The target was a lipocalin-like domain-containing protein from Flavivirga, possibly a single domain of it. Its site consisted mostly of loops, rich in aromatic and aliphatic side chains, with a few strand residues alongside.

Target sequence: MKNSFLMLLSLVLINCTSDDSKPKEEGSELLGKWKLIEQLSDPGDGSGTFNPIASNRTIEFFSNGTVTINGILCFMSSQVGDESSGTYSAVSGNDFSDGEIIPDDCDFNFVEPKVFYKIEGANLILWYLCIEPCGQKFIKI

Starting binder sequence: GPPFFAAYYINKANDPVPREVIEQMALNDPEVREILQSLSEDEQEEFLDEVEEYYEERKRRREEAQ

In silico complex, binder last:
Amino acid sequence: MKNSFLMLLSLVLINCTSDDSKPKEEGSELLGKWKLIEQLSDPGDGSGTFNPIASNRTIEFFSNGTVTINGILCFMSSQVGDESSGTYSAVSGNDFSDGEIIPDDCDFNFVEPKVFYKIEGANLILWYLCIEPCGQKFIKI
Amino acid sequence: GPPFFAAYYINKANDPVPREVIEQMALNDPEVREILQSLSEDEQEEFLDEVEEYYEERKRRREEAQ
């Protein structure tokens, strides 16, 4: 009987991994609600910077891998509208983003929309794949 | 220089702009998006072929100027 528990001790390594093996804490800075404060649009001359914008646009990241926003997410917009949603994931393979968002219900035959996100200090940045640089900066509320 | 997405792919010296990037750029340009939404699926494909060639030619001209 006691020798069986010594064999279970080798399974303690398995228990340690099962207790906290998932990186559920990744994106804890990301979780919560964010309000749009700045937007970057480049008119084609490389002068693009983030500038203040008056908008009630908010985006919320949830621990189950979903995101919601009070307007369209399929492409860059500062307008408030009907709620839309998407799924996000932490991906690697570039140095300008922490992950990507796949918006839901974007009915475009020629493309599956993709938005990139990055946490920079106290800000969340959404990068859209525009021909000229474009993005949105948010702060947590 | 511009540090991100579209500029990254456009400025890579030896690689063509990936077709997926062309599609995303078209989506994120309001005028191009509106045109594409008015087209049939076959016409969308032809239009995107032309956009892709535009960027490949723009890249060639930039490289020749260096």

The binder was a 66-residue miniprotein with four helices. Its N-terminal loop placed F5 against target F96 and W127. Helix 2 lay along target V111 to K114 and L129 to I131, while helices 3 and 4 met target F108 and F110.

All structures and outcomes were computed rather than measured, with each mutation judged by how a structure prediction model scored the interface. Each design was made from, and compared with, the best so far, called the working design. Mutations were carried forward only if they improved on it.

## Design 1: L27M/Q37M/Q44I

L27M/Q37M/Q44I was far inferior to the starting binder by the score. L27 in helix 2 had nestled among target F75, F108, F110, V111 and P113, while Q37 and Q44 had touched target F108 and F110, respectively. The mutant could not be placed reliably. Flexible methionine may have fitted the aromatic cluster less well than leucine, but no mutation was tested alone.

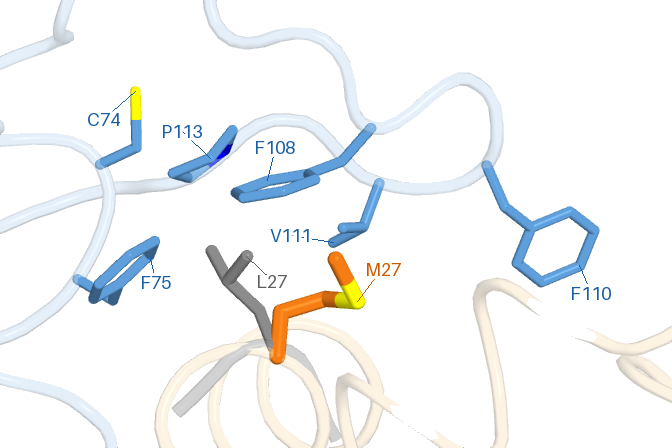
Binder mutation L27M, with the old side chain in gray and the new in orange, beside target residues in blue, including F75, F108 and F110. Dashes in these pictures mark polar contacts in a single prediction; the description keeps to bonds found in a majority of the models.

## Design 2: F5N/A6P/Q37M

F5N/A6P/Q37M proved far superior by the score and became the working design. Binder F5 had lain against target F96, F116, W127 and L129, and A6 against target I131. In a shifted pose, these positions traded sides: N5 hydrogen-bonded to the backbone of target C130 and I131 and touched P133, while P6, in helix 1, covered target F96 and W127.

Binder F4 left target P133, P3 gained target L40, G46 and G48, and M37 kept the contact with target F108. An amide facing exposed backbone and a proline facing aromatic rings were plausible matches, although the gain could not be assigned to one mutation.

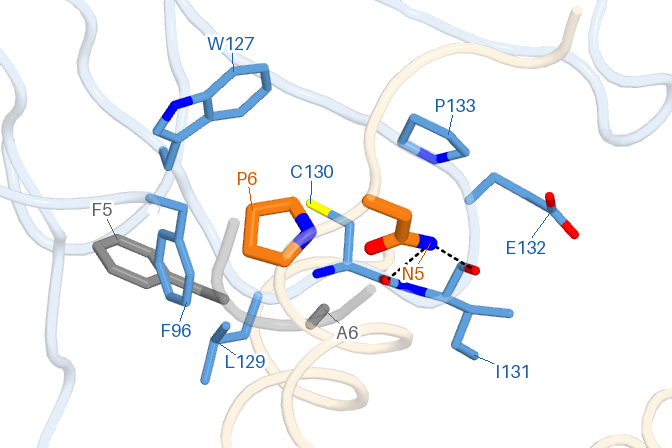
F5N and A6P with target F96, W127, C130 and I131, the old binder overlaid on the new pose.

## Design 3: N5Y/I10L/A13G

By the score, N5Y/I10L/A13G was far inferior to the working design. Tyrosine still touched target P133 but lacked asparagine's hydrogen bonds, and binder P3 lost target G46, G48 and P133. In helix 1, residue 10 moved from target F96 and L129 to I131. Residue 13 had no lasting contact in either form, though glycine might have loosened the helix.

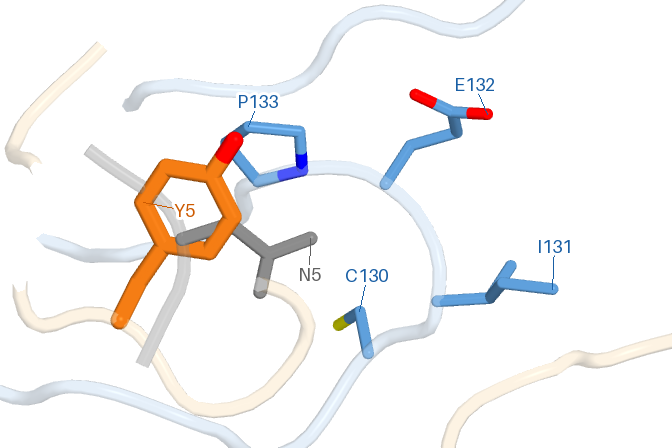
N5Y beside target C130 to P133.

## Design 4: P3D

The single mutation P3D was inferior by the score. Proline, in the N-terminal loop, had rested on target L40, G46, G48 and P133, whereas aspartate found no stable partner. That surface probably suited a compact nonpolar ring better than a carboxylate, which is costly to remove from water.

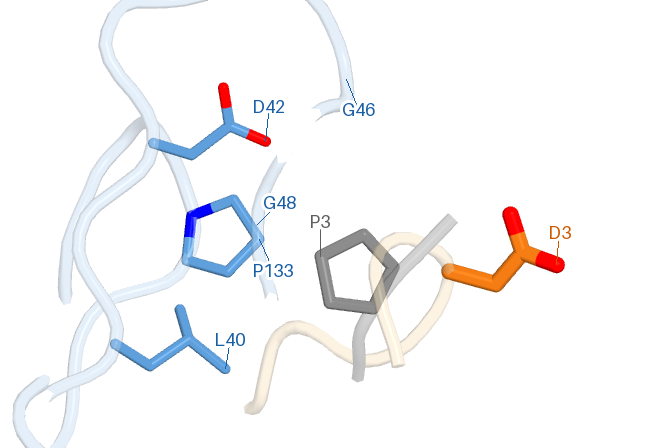
P3D near target L40, D42, G46, G48 and P133.

## Design 5: R33K

R33K gave a design far inferior by the score. Arginine in helix 3 had lain against target F75 and F108, and with lysine the model found no dependable arrangement. Since both are positively charged, the likely difference was arginine's flat guanidinium group, which stacks well on aromatic rings.

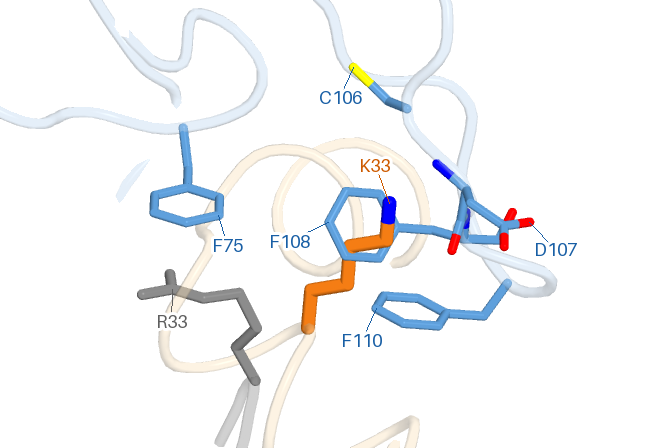
R33K with target F75, F108 and F110.

## Design 6: M25S

With M25S, the binder was far inferior by the score. Methionine in helix 2 had contacted target C130 and I131. Serine kept both contacts and hydrogen-bonded to the I131 backbone, but the pose shifted and binder P3 lost target L40, G46 and P133. New hydrogen bonds to target M76 and N109 did not compensate, suggesting that methionine's bulk had helped seat the whole binder.

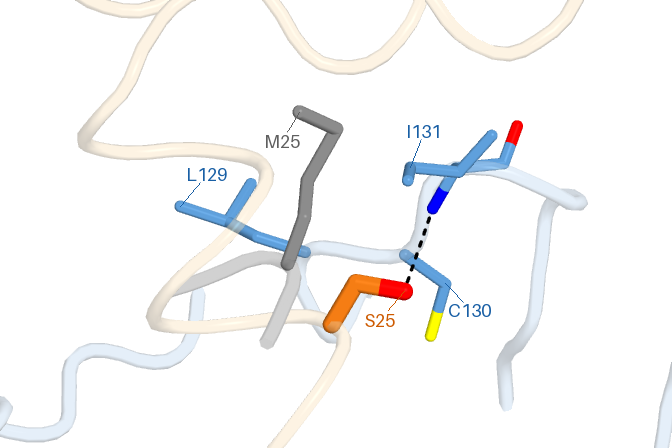
M25S beside target L129, C130 and I131.

## Design 7: F4L/E23R/M25F

The combination F4L/E23R/M25F was far inferior by the score. In the working design, F4 touched target F96 and W127, E23 touched target V111, and M25 touched target C130 and I131. No trustworthy pose emerged, so the lost ring, reversed charge and added bulk all remained possible causes.

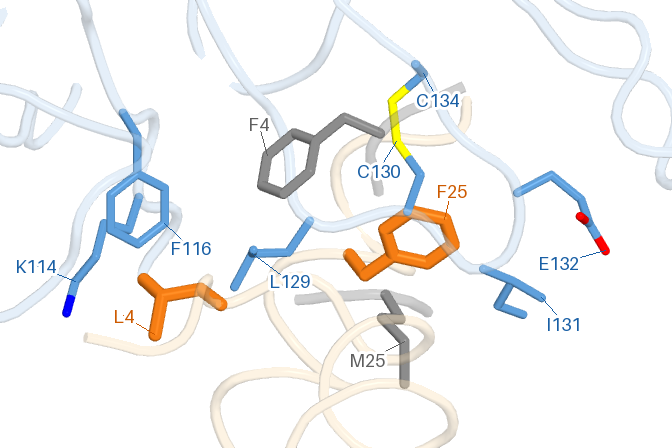
F4L and M25F with target F116 and L129 to E132.

## Design 8: P3A/N5A/L36Y

P3A/N5A/L36Y came out far inferior by the score. The alanines removed the ring that had met target L40 and P133 and the amide that had bonded to the target backbone. In helix 3, tyrosine enlarged the side chain facing target F110. The binder's placement became uncertain, leaving no new contacts to interpret.

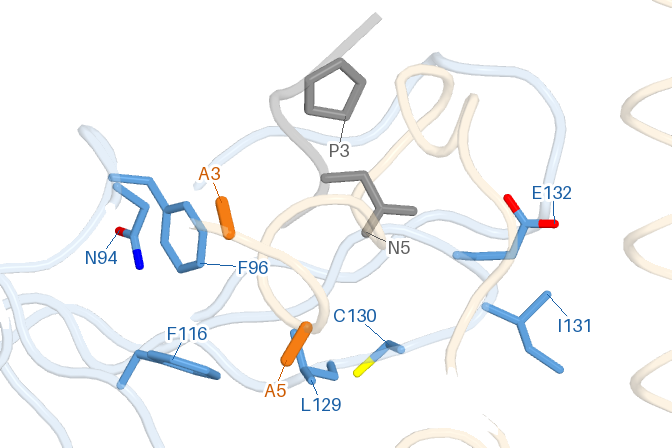
P3A and N5A with target F96, F116 and L129 to E132.

## Design 9: F4P/L27I/L48Y

The score rated F4P/L27I/L48Y far inferior. Residue 4 still met target F96 and W127, but in a shifted pose I27 held none of leucine's contacts around target F75, F108 and F110. Y48 in helix 4 likewise lost target F110. Isoleucine branches closer to the backbone and tyrosine is larger, so either might have disturbed the fit.

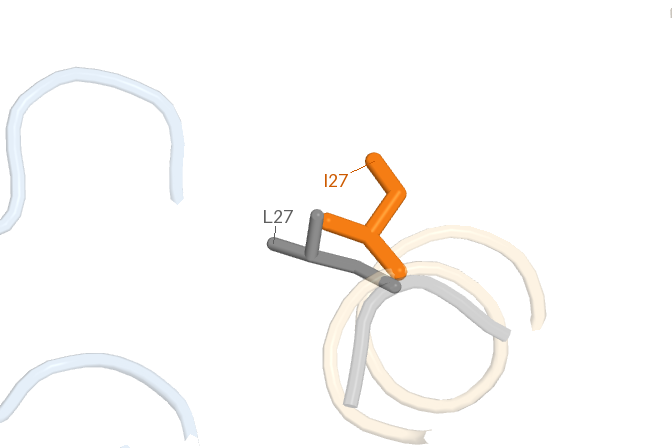
L27I, with the old binder overlaid on the new pose and no target residue near enough to draw.

## Design 10: F4P/N5Q/E23A

F4P/N5Q/E23A was inferior by the score. P4 only grazed target F96 and W127, while A23 still touched target V111. Q5 lay against target W127 and P133 without asparagine's hydrogen bonds, and binder P3 lost target L40, G46 and G48. Glutamine's extra methylene may have misplaced the amide, though the other mutations could also have contributed.

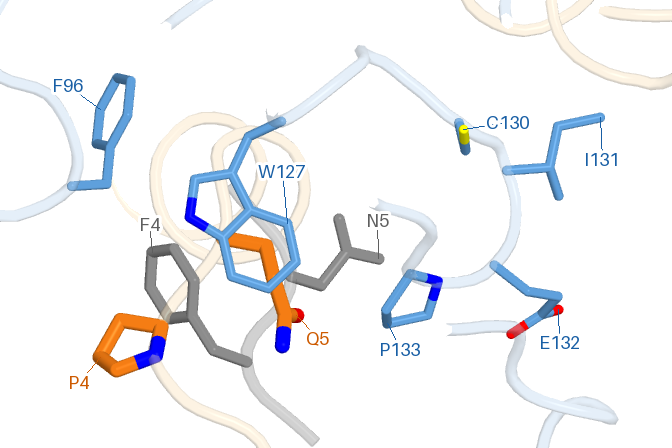
N5Q and F4P near target F96, W127 and P133.

## Design 11: N5Y

On its own, N5Y was far inferior by the score. Tyrosine leaned on target W127 and P133, giving up the hydrogen bonds to target C130 and I131. As in design 3, binder P3 lost target G46, G48 and P133. A small side chain able to bond to the target backbone apparently helped position the neighboring loop too.

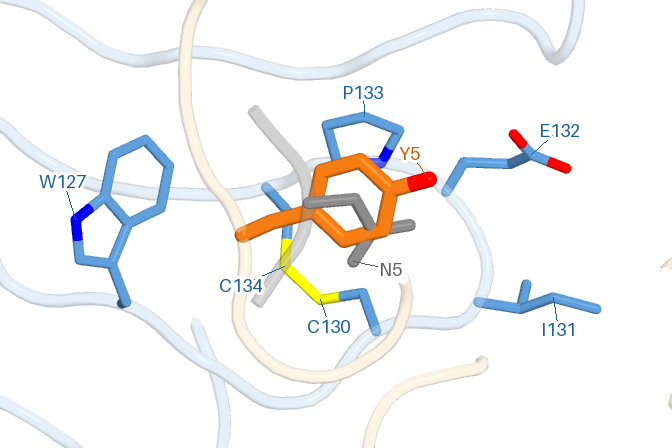
N5Y with target W127 and C130 to C134.

## Design 12: L36V/M37A/L48M

L36V/M37A/L48M left the binder far inferior by the score. Both leucines had contacted target F110, and M37 had contacted target F108. Shortening two side chains in helix 3 and reshaping one in helix 4 may have uncovered these rings, but the predicted pose was too uncertain to tell.

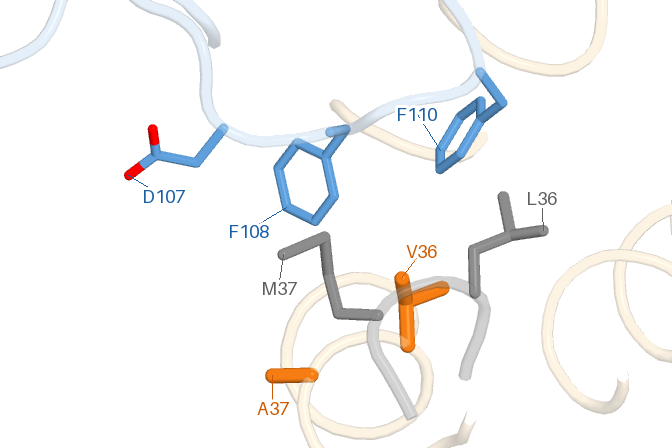
M37A and L36V beside target D107, F108 and F110.

## Design 13: F4V

By the score, F4V was inferior. Valine retained the loop's contacts with target F96 and W127, but binder A7 and I10 both lost target L129. New contacts with target F116 and N109 did not offset the change. The larger phenylalanine may have helped align helix 1.

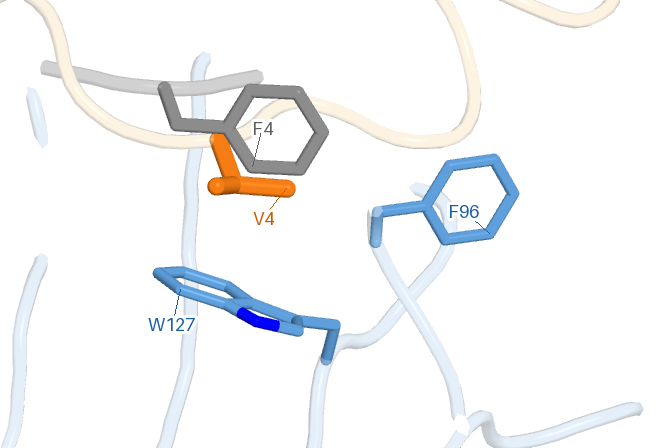
F4V with target F96 and W127.

## Design 14: E23K

The charge reversal E23K was inferior by the score. Lysine in helix 2 kept glutamate's contact with target V111 and added packing and a backbone hydrogen bond at target F110. Binder R62 also gained a salt bridge to target E132, while P3 lost target L40 and A7 lost target L129. This mixture of gains and losses did not clearly explain the outcome.

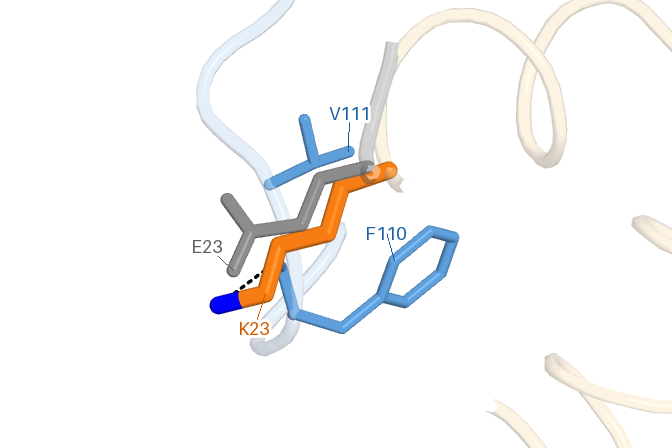
E23K beside target F110 and V111.

## Design 15: Y54I

Y54I was superior by the score and joined F5N/A6P/Q37M in the working design. Neither tyrosine nor isoleucine at this helix 4 position touched the target consistently, so contacts did not explain the gain. An effect on the binder's own helical packing was one possibility.

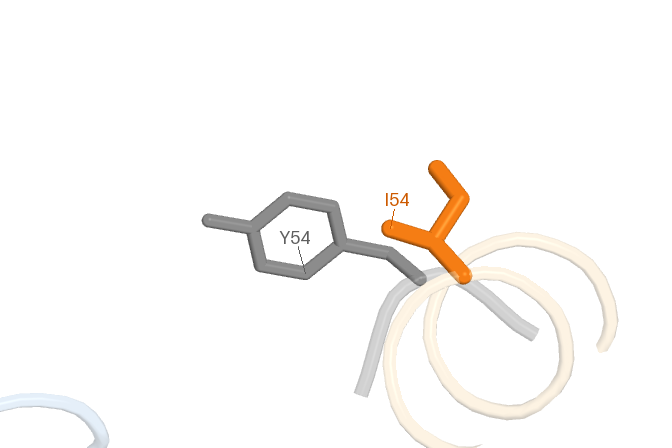
Y54I, with no target residue near enough to draw.

## Design 16: E23A

Against the new working design, E23A was far inferior by the score. Alanine still touched target V111, and binder N28 gained contacts. Elsewhere, however, helix 2 lost the salt bridge from E20 to target K114 and the hydrogen bonds from Q24 to target E112 and from M25 to target L129. Since lysine had also fared worse, glutamate may have helped position the helix indirectly.

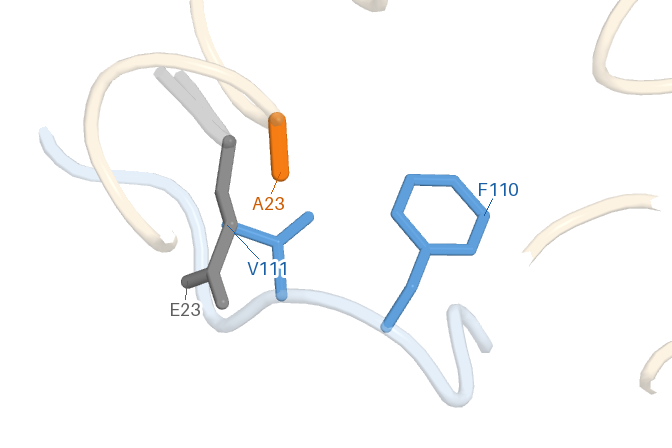
E23A beside target F110 and V111.

## Design 17: F4P

F4P alone was inferior by the score. Proline still met target F96 and W127, but despite gains elsewhere, binder P3, A7 and I10 lost target G46, L129 and F96, respectively. As with valine, a smaller residue seemed to preserve the local contact while unsettling its neighbors.

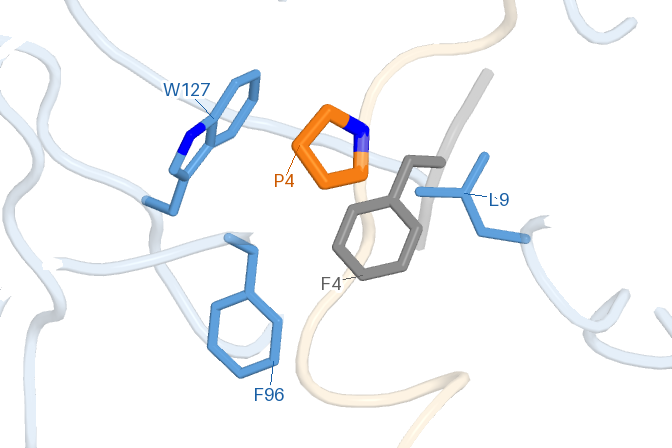
F4P with target F96 and W127, the old binder overlaid on the new pose.

## Design 18: I10L

The score placed I10L as inferior to the working design. Both isomers reached from helix 1 to target F96 and L129. With leucine, however, binder E20 lost its salt bridge to target K114, M25 its backbone hydrogen bond to target L129, and D29 its contact with target I131. The altered branching may have nudged helix 2.

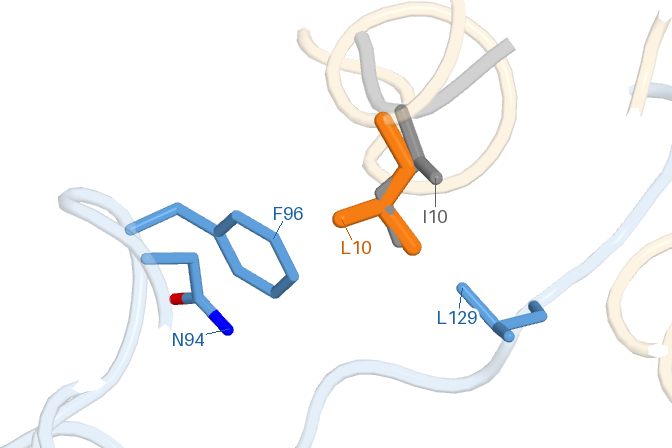
I10L near target N94, F96 and L129.

## Design 19: L36Y

Tested alone, L36Y was far inferior by the score. Leucine in helix 3 had rested on target F110, and the tyrosine variant had no reliable placement. A large ring with a polar hydroxyl probably fitted poorly there, which may also have contributed to the outcome of design 8.

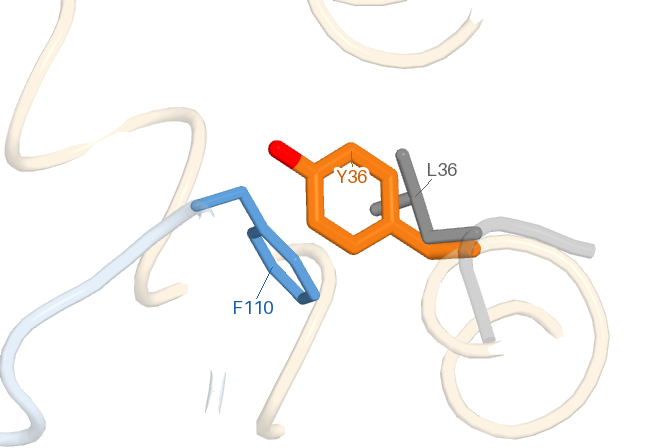
L36Y beside target F110.

## What the predictions favored

The best binder overall was design 15, which carried F5N/A6P/Q37M/Y54I. It was far superior to the start by the score, and its interface was predicted with confidence.

Final binder sequence: GPPFNPAYYINKANDPVPREVIEQMALNDPEVREILMSLSEDEQEEFLDEVEEIYEERKRRREEAQ

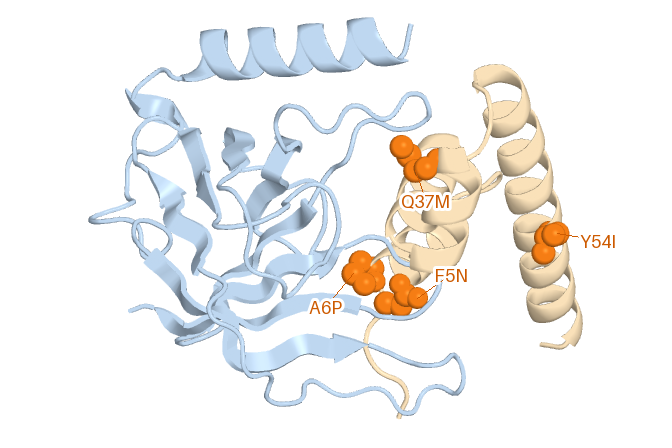
The final complex, with the target in pale blue, the binder in pale orange and side chains that differ from the start as orange spheres.

Near the binder's N-terminus, the predictions favored proline at 3 against target L40, G46, G48 and P133, and asparagine at 5, whose short amide bonded to the backbone of target I131. Phenylalanine at 4 and proline at 6 covered target F96 and W127, with isoleucine at 10 on target F96 and L129.

In helix 2, they favored methionine at 25 against target C130 and I131, and glutamate at 23 beside target V111. Binder Q24 and N28 bonded to the target backbone and E20 paired with target K114, although these three were never varied. The target's F75, F108 and F110 cluster was best served by leucines at 27, 36 and 48, arginine at 33 and methionine at 37. Away from the interface, isoleucine was preferred to tyrosine at 54. The evidence for positions 6, 27, 37 and 48 came only from combined mutations.

The predictions disfavored aspartate at 3, smaller residues at 4, tyrosine at 5 or 36, alanine or lysine at 23, and serine at 25. Even the conservative R33K and I10L were disfavored, suggesting that predicted binding to this target depended on side-chain shape as well as chemical class.